Engineer: How does a nanobody grip a site where hydrophobic side chains sit among charged groups and exposed backbone, whose polar atoms need new partners once water is displaced? The target is an archaeal DUF424 domain-containing protein.

Target sequence: MIYLKINKTEQNEIIALCDSNLIGKSFSEKDLNLDVNERFYKGDVLDEDKIVKILMNARNINIVGEEAMRLAVKHNIVEKENIIKIKNIPHSIIFEI

Starting nanobody: QVQLQESGGGLVQPGGSLRLSCAASGFTVSTYQMRWYRQAPGEEREFVAFISGGRGYTNYADSVKGRFTISRDNGKNTLYLQMNSLKPEDTAVYFCVAMRSNTKSSWGQGTQVTVSS

Predicted complex (target, then binder):
């Protein structure tokens, strides 16, 4: 099950896409840290097509987890070469420059 | 400095065609995911199409599938949008955008704002 959260700041909007089973967990490996905090990642469960439409209109995307990443790769939003793993948890950030 | 310059817009009759160009400098278009968006007055921008970095996989909004084609010319460092079978609802300002993926040691430096209620 995948959560989608829209995180608005004064000047930005970050779309967080996360596997539901990772909520509240933290992972560390060498210099890499991943904190799957509830405030940023716990959002709504949406249909795949709605998730894709939101990601296609997003300026900043933060993706965590195997299921969320599989969806993003399937739709070519993320390329496999641009995924990092922290304790085998895939993570990727895509942003507009 | 990264720069993108759109061109090729204009007035066309319904059913007609246009080819938009997006000349890039300061980065290589083939290494970034490149996207086209459009925006009508008073509306939020709308996704049109993208082409992935590297392999060049493409994706389209449902409203333009089969009519629009995104492509790039790496020799000219230029992104294109071929728009065929144009409809009045395609009327908009069109923008190109580059998306960067961060794959190394990157941490989101979110600013935590706590609001108590």
């Amino acid at each position: 099950m995948i959560y989608l959260k829209i995180n608005k700041t004064e000047q930005n909007e970050i779309i967080a896409l996360c596997d539901s089973n990772l909520i509240g967990k933290s992972f560390s490996e060498k210099d890499l840290n991943l904190d799957v905090n509830e405030r940023f990642y716990k959002g709504d469960v949406l249909d795949e097509d709605k998730i894709v439409k939101i990601l296609m209109n997003a300026r900043n995307i933060n993706i965590v987890g195997e299921e969320a990443m599989r969806l993003a790769v399937k739709h070519n939003i993320v390329e496999k070469e641009n995924i990092i793993k922290i304790k085998n948890i895939p993570h990727s950030i895509i942003f507009e420059i | 400095q990264v720069q993108l310059q759109e061109s090729g817009g204009g007035l066309v009759q319904p059913g007609g065609s246009l080819r938009l160009s997006c000349a890039a400098s300061g980065f290589t278009v083939s290494t970034y995911q490149m996207r086209w968006y459009r925006q009508a007055p008073g509306e939020e921008r709308e996704f049109v199409a993208f082409i992935s970095g590297g392999r060049g996989y493409t994706n389209y909004a449902d409203s333009v599938k089969g009519r629009f084609t995104i492509s790039r010319d790496n020799g000219k460092n230029t992104l294109y949008l071929q728009m065929n079978s144009l409809k009045p609802e395609d009327t908009a300002v069109y923008f190109c955008v580059a998306m960067r993926s961060n794959t190394k040691s990157s941490w989101g430096q979110g600013t935590q704002v706590t609001v108590s209620s």

Analyst: All structures and binding outcomes here are predictions, with no measurement behind them. Numbering is sequential along each chain, not by an antibody scheme. Initially, the binder's CDR3 pairs its backbone with target I93, F95 and I97, while CDR1, CDR2 and the framework gather around target M56 and N76. Each variant is built on the template, meaning the best design so far, and compared with it.

Engineer: Is Y57R in CDR2 worth synthesizing for tighter binding?

Analyst: Probably not; predicted binding is about the same. Arginine keeps tyrosine's contact with target N76 and adds a salt bridge to target E79, but the pose shifts with no net benefit. The template keeps tyrosine.

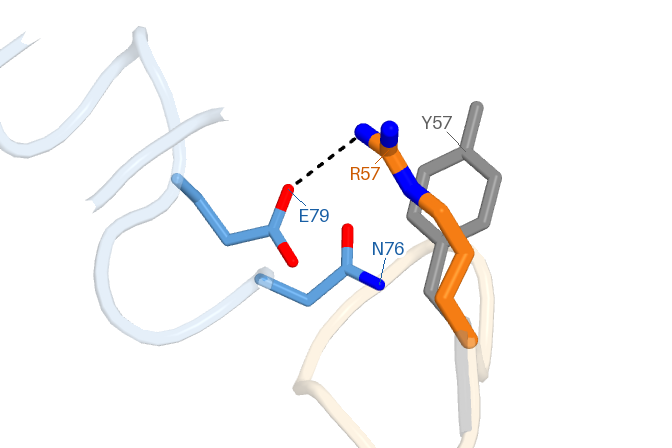
Y57R beside target N76 and E79, with the old side chain gray, the new one orange and target residues blue. Here and below, any dashes link polar atoms that lie close in one sampled model; the discussion ignores those that don't recur across predictions.

Engineer: What verdict would you give S105T with S106N in CDR3?

Analyst: Unfavourable; predicted binding goes down. Binder S105 only grazes target L32 and binder S106 has no steady partner, so the old contacts do not explain why the variant cannot be placed reliably.

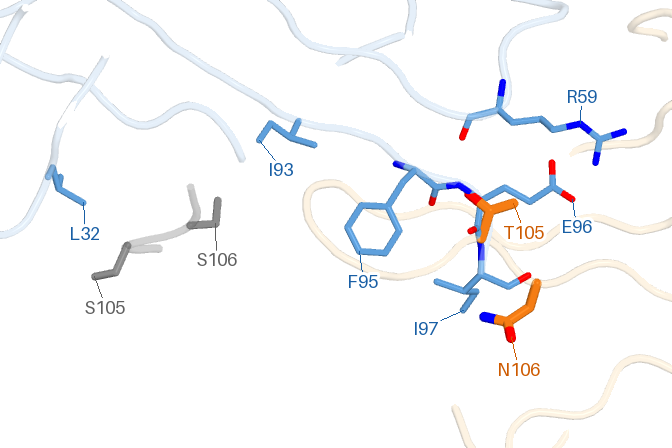
S105T and S106N overlaid on the template pose, near target L32, F95 and E96.

Engineer: After V97L, does the nanobody bind more or less avidly?

Analyst: Far less avidly, by prediction. This CDR3 valine rests against target E96, and leucine leaves the binding mode uncertain. There may be little room for a longer side chain.

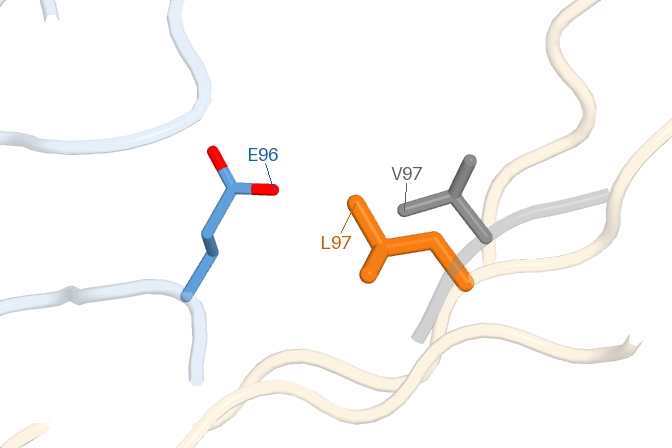
V97L beside target E96.

Engineer: Should I expect G53D with S105F to leave binding intact, or change it?

Analyst: Expect a change for the worse, with no dependable pose. In CDR2, the G53 backbone hydrogen-bonds to target E79, which aspartate might repel. Phenylalanine also adds bulk near target L32, so either edit could be responsible.

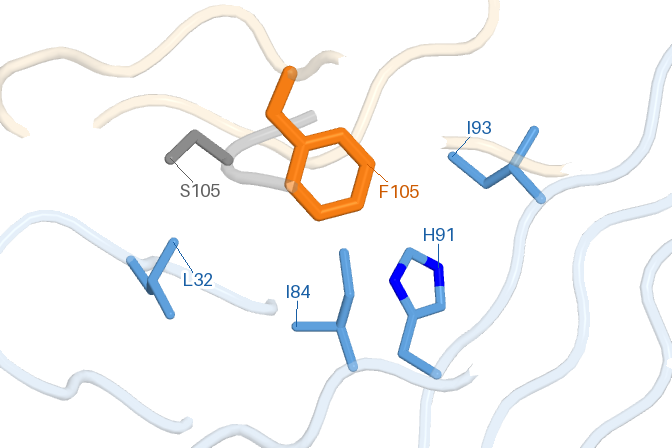
S105F with target L32, I84, H91 and I93.

Engineer: What is the expected affinity change for V97Y with M99N in CDR3?

Analyst: A large predicted decrease, and no clear placement. Tyrosine may crowd target E96, while the short, polar asparagine may fail to replace methionine's packing against target R59, I94, F95 and E96.

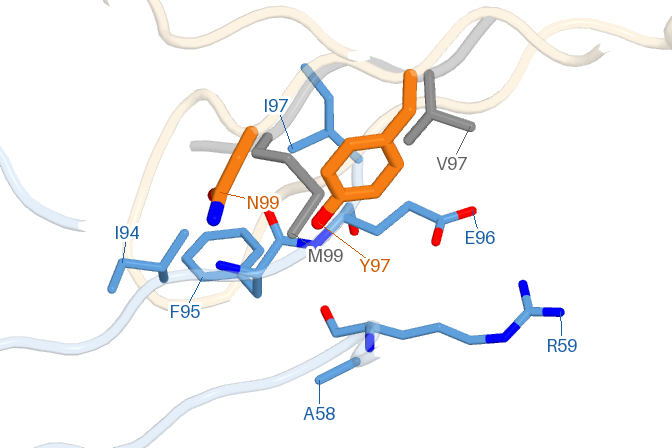
V97Y and M99N overlaid on the template pose, near target R59, I94, F95 and E96.

Engineer: Is Q33N with T103S worth making?

Analyst: No, it is predicted to bind far worse, without a settled pose. In CDR1, Q33 hydrogen-bonds to the backbone of target I77, and asparagine, one carbon shorter, may not reach. T103 in CDR3 has no lasting contact, though its edit cannot be ruled out as a cause.

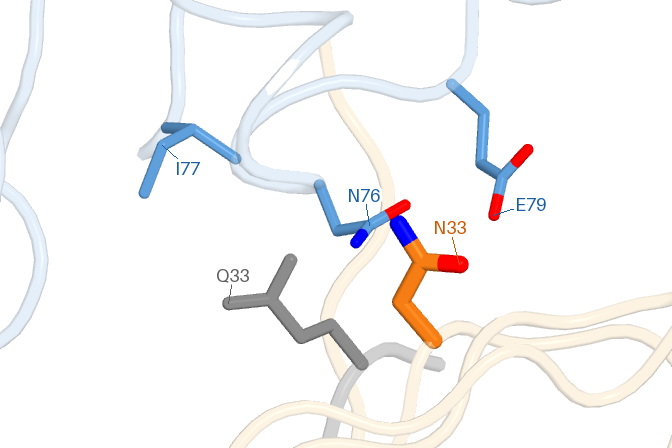
Q33N near target N76, I77 and E79.

Engineer: What is your verdict on R100E in CDR3?

Analyst: Unfavourable; modelled binding drops sharply. Arginine lies against target F95 and I97 and pairs its backbone with F95, whereas glutamate yields no reliable pose. Negative charge may be unwelcome near target E96 and the chain's end.

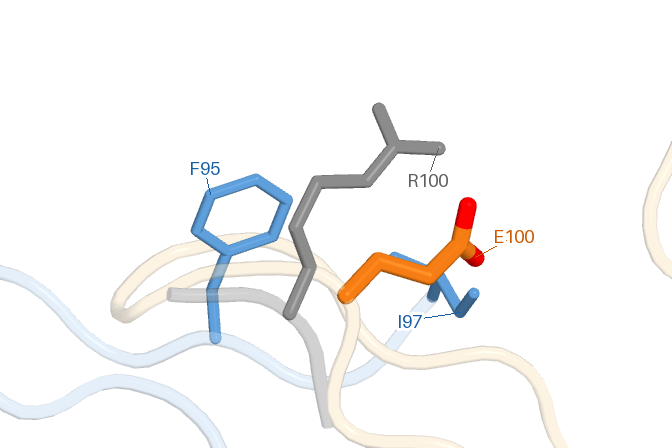
R100E overlaid on the template pose, beside target F95 and I97.

Engineer: After S101Q, is binding more or less avid?

Analyst: More avid, the prediction suggests. This CDR3 serine touches only target N82. Glutamine reaches target V78, E79, N82 and I94, and hydrogen-bonds to target S92 and the E79 backbone. Its length and amide seem to suit this partly polar patch, although binder F50 loses contact with target I77. S101Q joins the template.

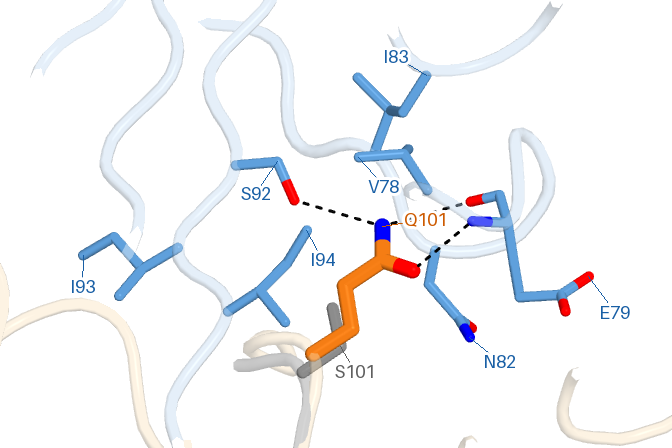
S101Q among target V78, E79, N82, S92 and I94.

Engineer: Should M99R with T103V leave binding intact, or change it?

Analyst: Change it for the better, as modelled. Methionine lies against target I94, F95 and E96; arginine keeps I94 and hydrogen-bonds to the backbone of target A58. Binder position 103 goes from brushing target I84 to brushing target F95.

The pose also shifts. Binder N102 gains a hydrogen bond to the backbone of target N82, and binder K104 meets target F95 and E96. Binder Y32 leaves target I97, and binder R35 loses its bond to target L55 and its packing against target M56. Neither edit can be credited alone, and both are carried forward.

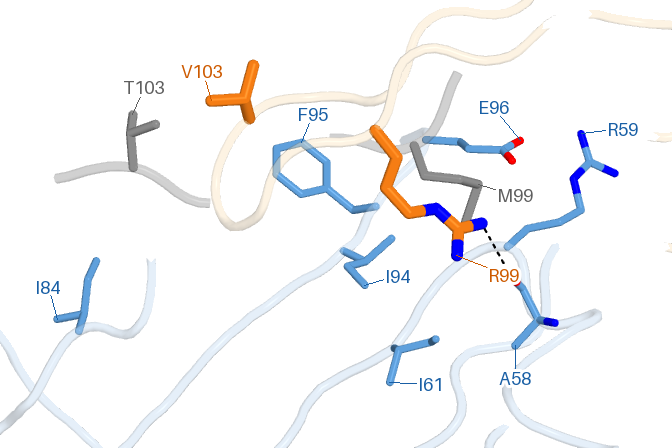
M99R and T103V with target A58, I84, I94, F95 and E96.

Engineer: What affinity change is expected for N102W?

Analyst: A predicted increase. Tryptophan preserves the backbone pairing with target I93 and a hydrogen bond to the backbone of target N82. It gives up asparagine's extra bond to I93 but spreads over target I84, H91, S92 and I93. A broad ring that can also donate a hydrogen bond probably suits this strand surface. The template takes W102.

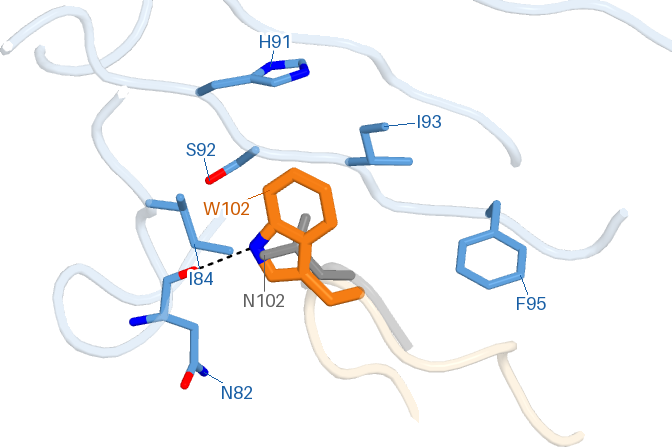
N102W beside target N82, I84, H91, S92 and I93.

Engineer: Is Q101A with W102F worth synthesizing?

Analyst: No, computed binding is far worse. Alanine retains only the contact with target N82, losing glutamine's hydrogen bonds and wider packing. Phenylalanine covers the same strand residues as tryptophan but lacks the bond to N82. Elsewhere, binder G53 gains a backbone bond to target E79, and binder K104 leaves target E96. The missing polar bonds plausibly matter, but the two edits' shares are unknown.

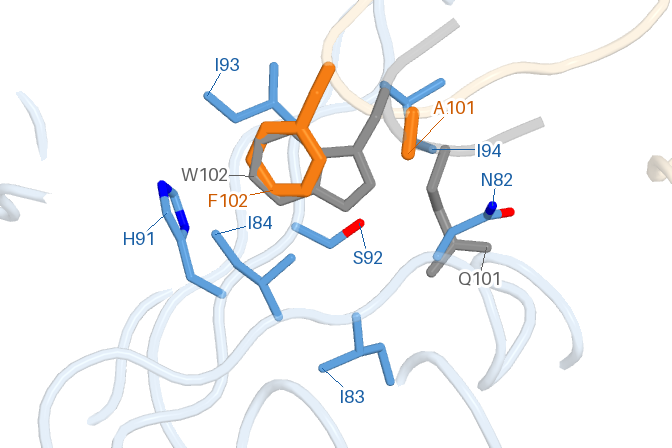
Q101A and W102F with target N82, I84, H91, S92 and I93.

Engineer: How would you judge S52V with R100K?

Analyst: Favourable; predicted binding goes up. In CDR2, serine by now only skims target E79, whereas valine rests against it. At binder position 100, arginine and lysine alike just graze target N82. The added packing may help, though neither edit is tested alone. Both enter the template.

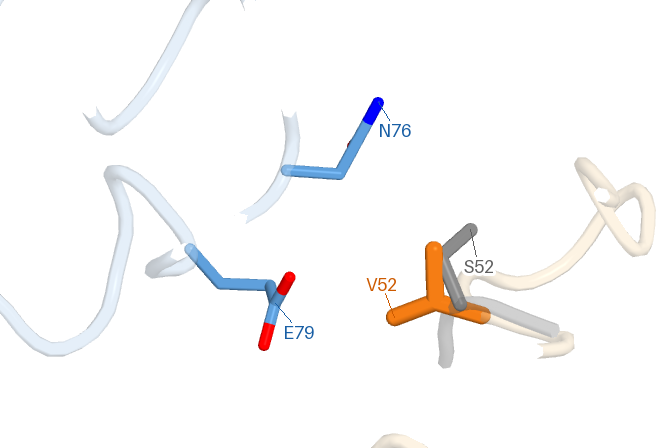
S52V beside target N76 and E79.

Engineer: After Q33N with K100E, does it bind more or less avidly?

Analyst: Much less avidly in the prediction, with no trustworthy pose. In the template, binder Q33 hydrogen-bonds to target E79 and the backbone of target N76, so shortening it may cost both bonds. Binder K100 hardly contacts the target, but reversing its charge could still hurt near an acidic surface.

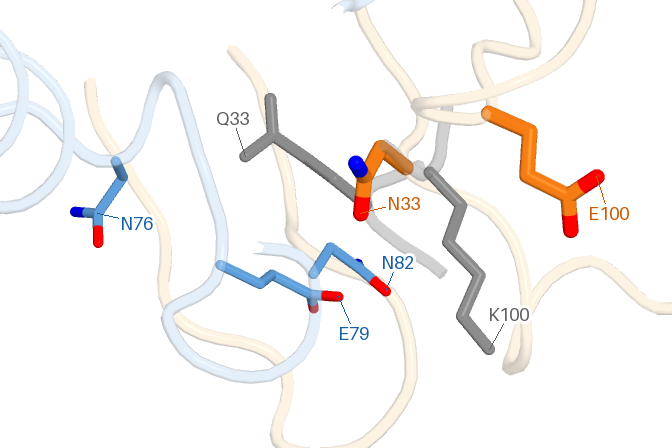
Q33N and K100E with target N76, E79 and N82.

Engineer: Would R35K in CDR1 leave binding intact, or change it?

Analyst: Expect a large change for the worse. Arginine hydrogen-bonds to the backbone of target M56; lysine instead forms a salt bridge with target E96. Binder Y37 also switches from M56 to E96, and binder F47 and R99 lose their bonds to target N57 and A58, respectively. Binder N59 gains contact with target M56, apparently too little to compensate. Positive charge alone seems unable to hold this network together.

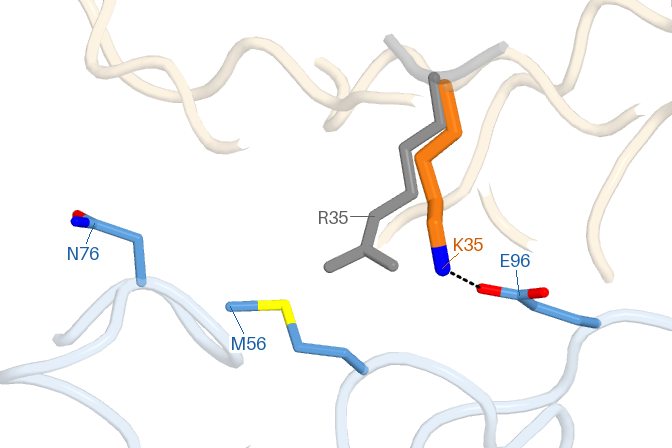
R35K with target M56, N76 and E96.

Engineer: What is the expected affinity change for W102I?

Analyst: A large computed decrease, with the placement in doubt. Isoleucine is hydrophobic, but it has neither tryptophan's flat ring to cover target I84 and H91 through I93, nor a side-chain donor for target N82. Shape and hydrogen bonding probably count for more than greasiness here.

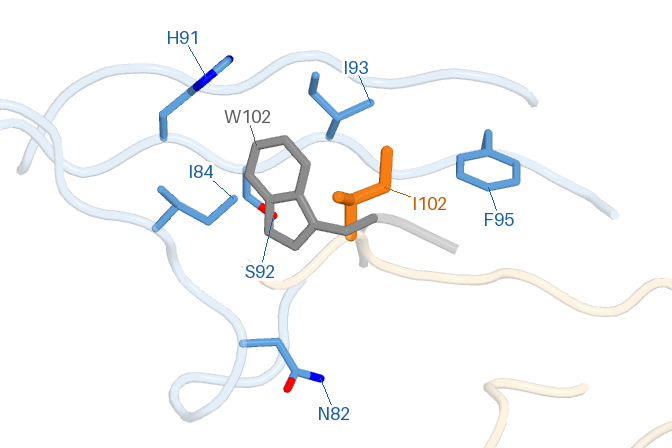
W102I near target N82, I84, H91, S92 and I93.

Engineer: Is R55S with K104P worth making for tighter binding?

Analyst: Yes, likely; predicted binding improves. Neither residue at CDR2 position 55 has a steady partner. In CDR3, lysine lies against target F95 and E96, and proline against target F95 and I97. Its ring may suit that hydrophobic pair and stiffen the loop, although its effect is not isolated. Binder R35 also gains a bond to the backbone of target N76, and binder V52 moves from target E79 to N76. The template adopts both edits.

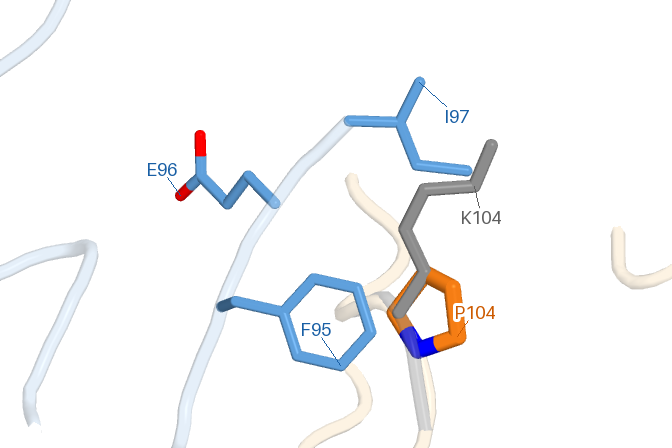
K104P beside target F95, E96 and I97.

Engineer: What verdict would you give R35F with W102K?

Analyst: Unfavourable; modelled binding falls steeply, and no convincing pose emerges. Phenylalanine cannot supply arginine's hydrogen bonds to the backbone of target M56 and N76, and lysine puts a flexible, charged chain where tryptophan covers the target's strands. Either loss might suffice.

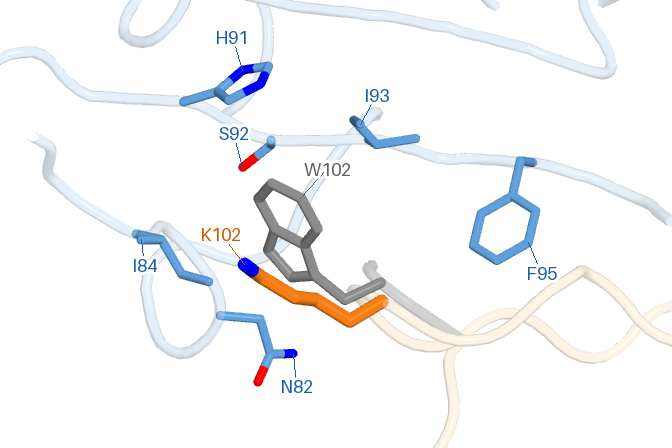
W102K overlaid on the template pose, near target N82, I84, H91 and I93.

Engineer: After R35Q with S105Q, is binding more or less avid?

Analyst: Far less avid, by prediction, and the pose is uncertain. Glutamine at binder position 35 may be too short to bridge target M56 and N76. Binder S105 now pairs its backbone with target F95 and makes a further hydrogen bond to that residue's backbone, an arrangement a larger side chain could disturb. The two effects cannot be separated.

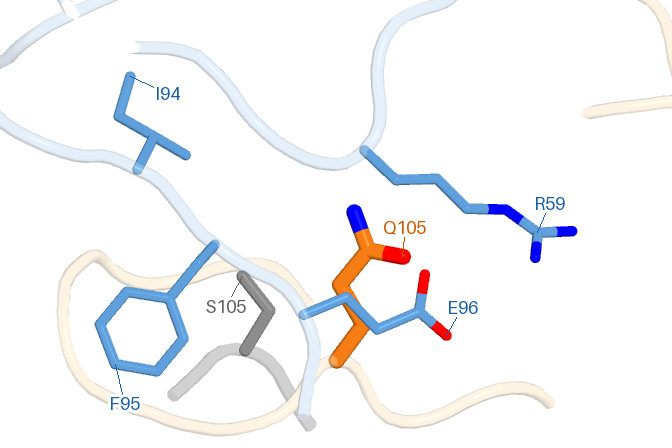
S105Q with target R59, I94, F95 and E96.

Engineer: Which design is best overall?

Analyst: The template carrying S52V, R55S, M99R, R100K, S101Q, N102W, T103V and K104P. It is predicted to bind far better than the starting nanobody, with a confidently modelled interface.

Final nanobody: QVQLQESGGGLVQPGGSLRLSCAASGFTVSTYQMRWYRQAPGEEREFVAFIVGGSGYTNYADSVKGRFTISRDNGKNTLYLQMNSLKPEDTAVYFCVARKQWVPSSWGQGTQVTVSS

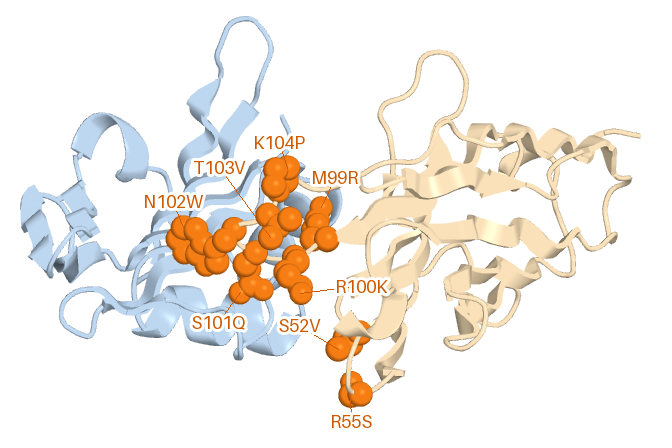
The final complex, with the target pale blue, the binder pale orange and side chains that differ from the start as orange spheres.

Engineer: So what does this target want from a binder?

Analyst: The predictions favour a CDR3 that pairs its backbone with target I93 and F95 while its side chains cover the surrounding surface. On the binder, that means a long amide at 101 reaching target E79 and S92, tryptophan at 102, and small residues at 97 and 105. Binder R99 and P104 meet target I94, F95 and I97, though each arrives with a companion edit. In CDR1, the predictions favour Q33 and R35 as long hydrogen-bond donors to the backbone around target M56 and N76, flanked by binder aromatics Y37, F47, F50 and Y57.

They disfavour replacing binder R35, even with lysine, enlarging V97, or putting glutamate at 100 or isoleucine at 102. Paired edits also caution against shortening binder Q33 or Q101 and enlarging S105. A new salt bridge is no guarantee of a predicted gain; packing combined with hydrogen bonds to the target's backbone fares better.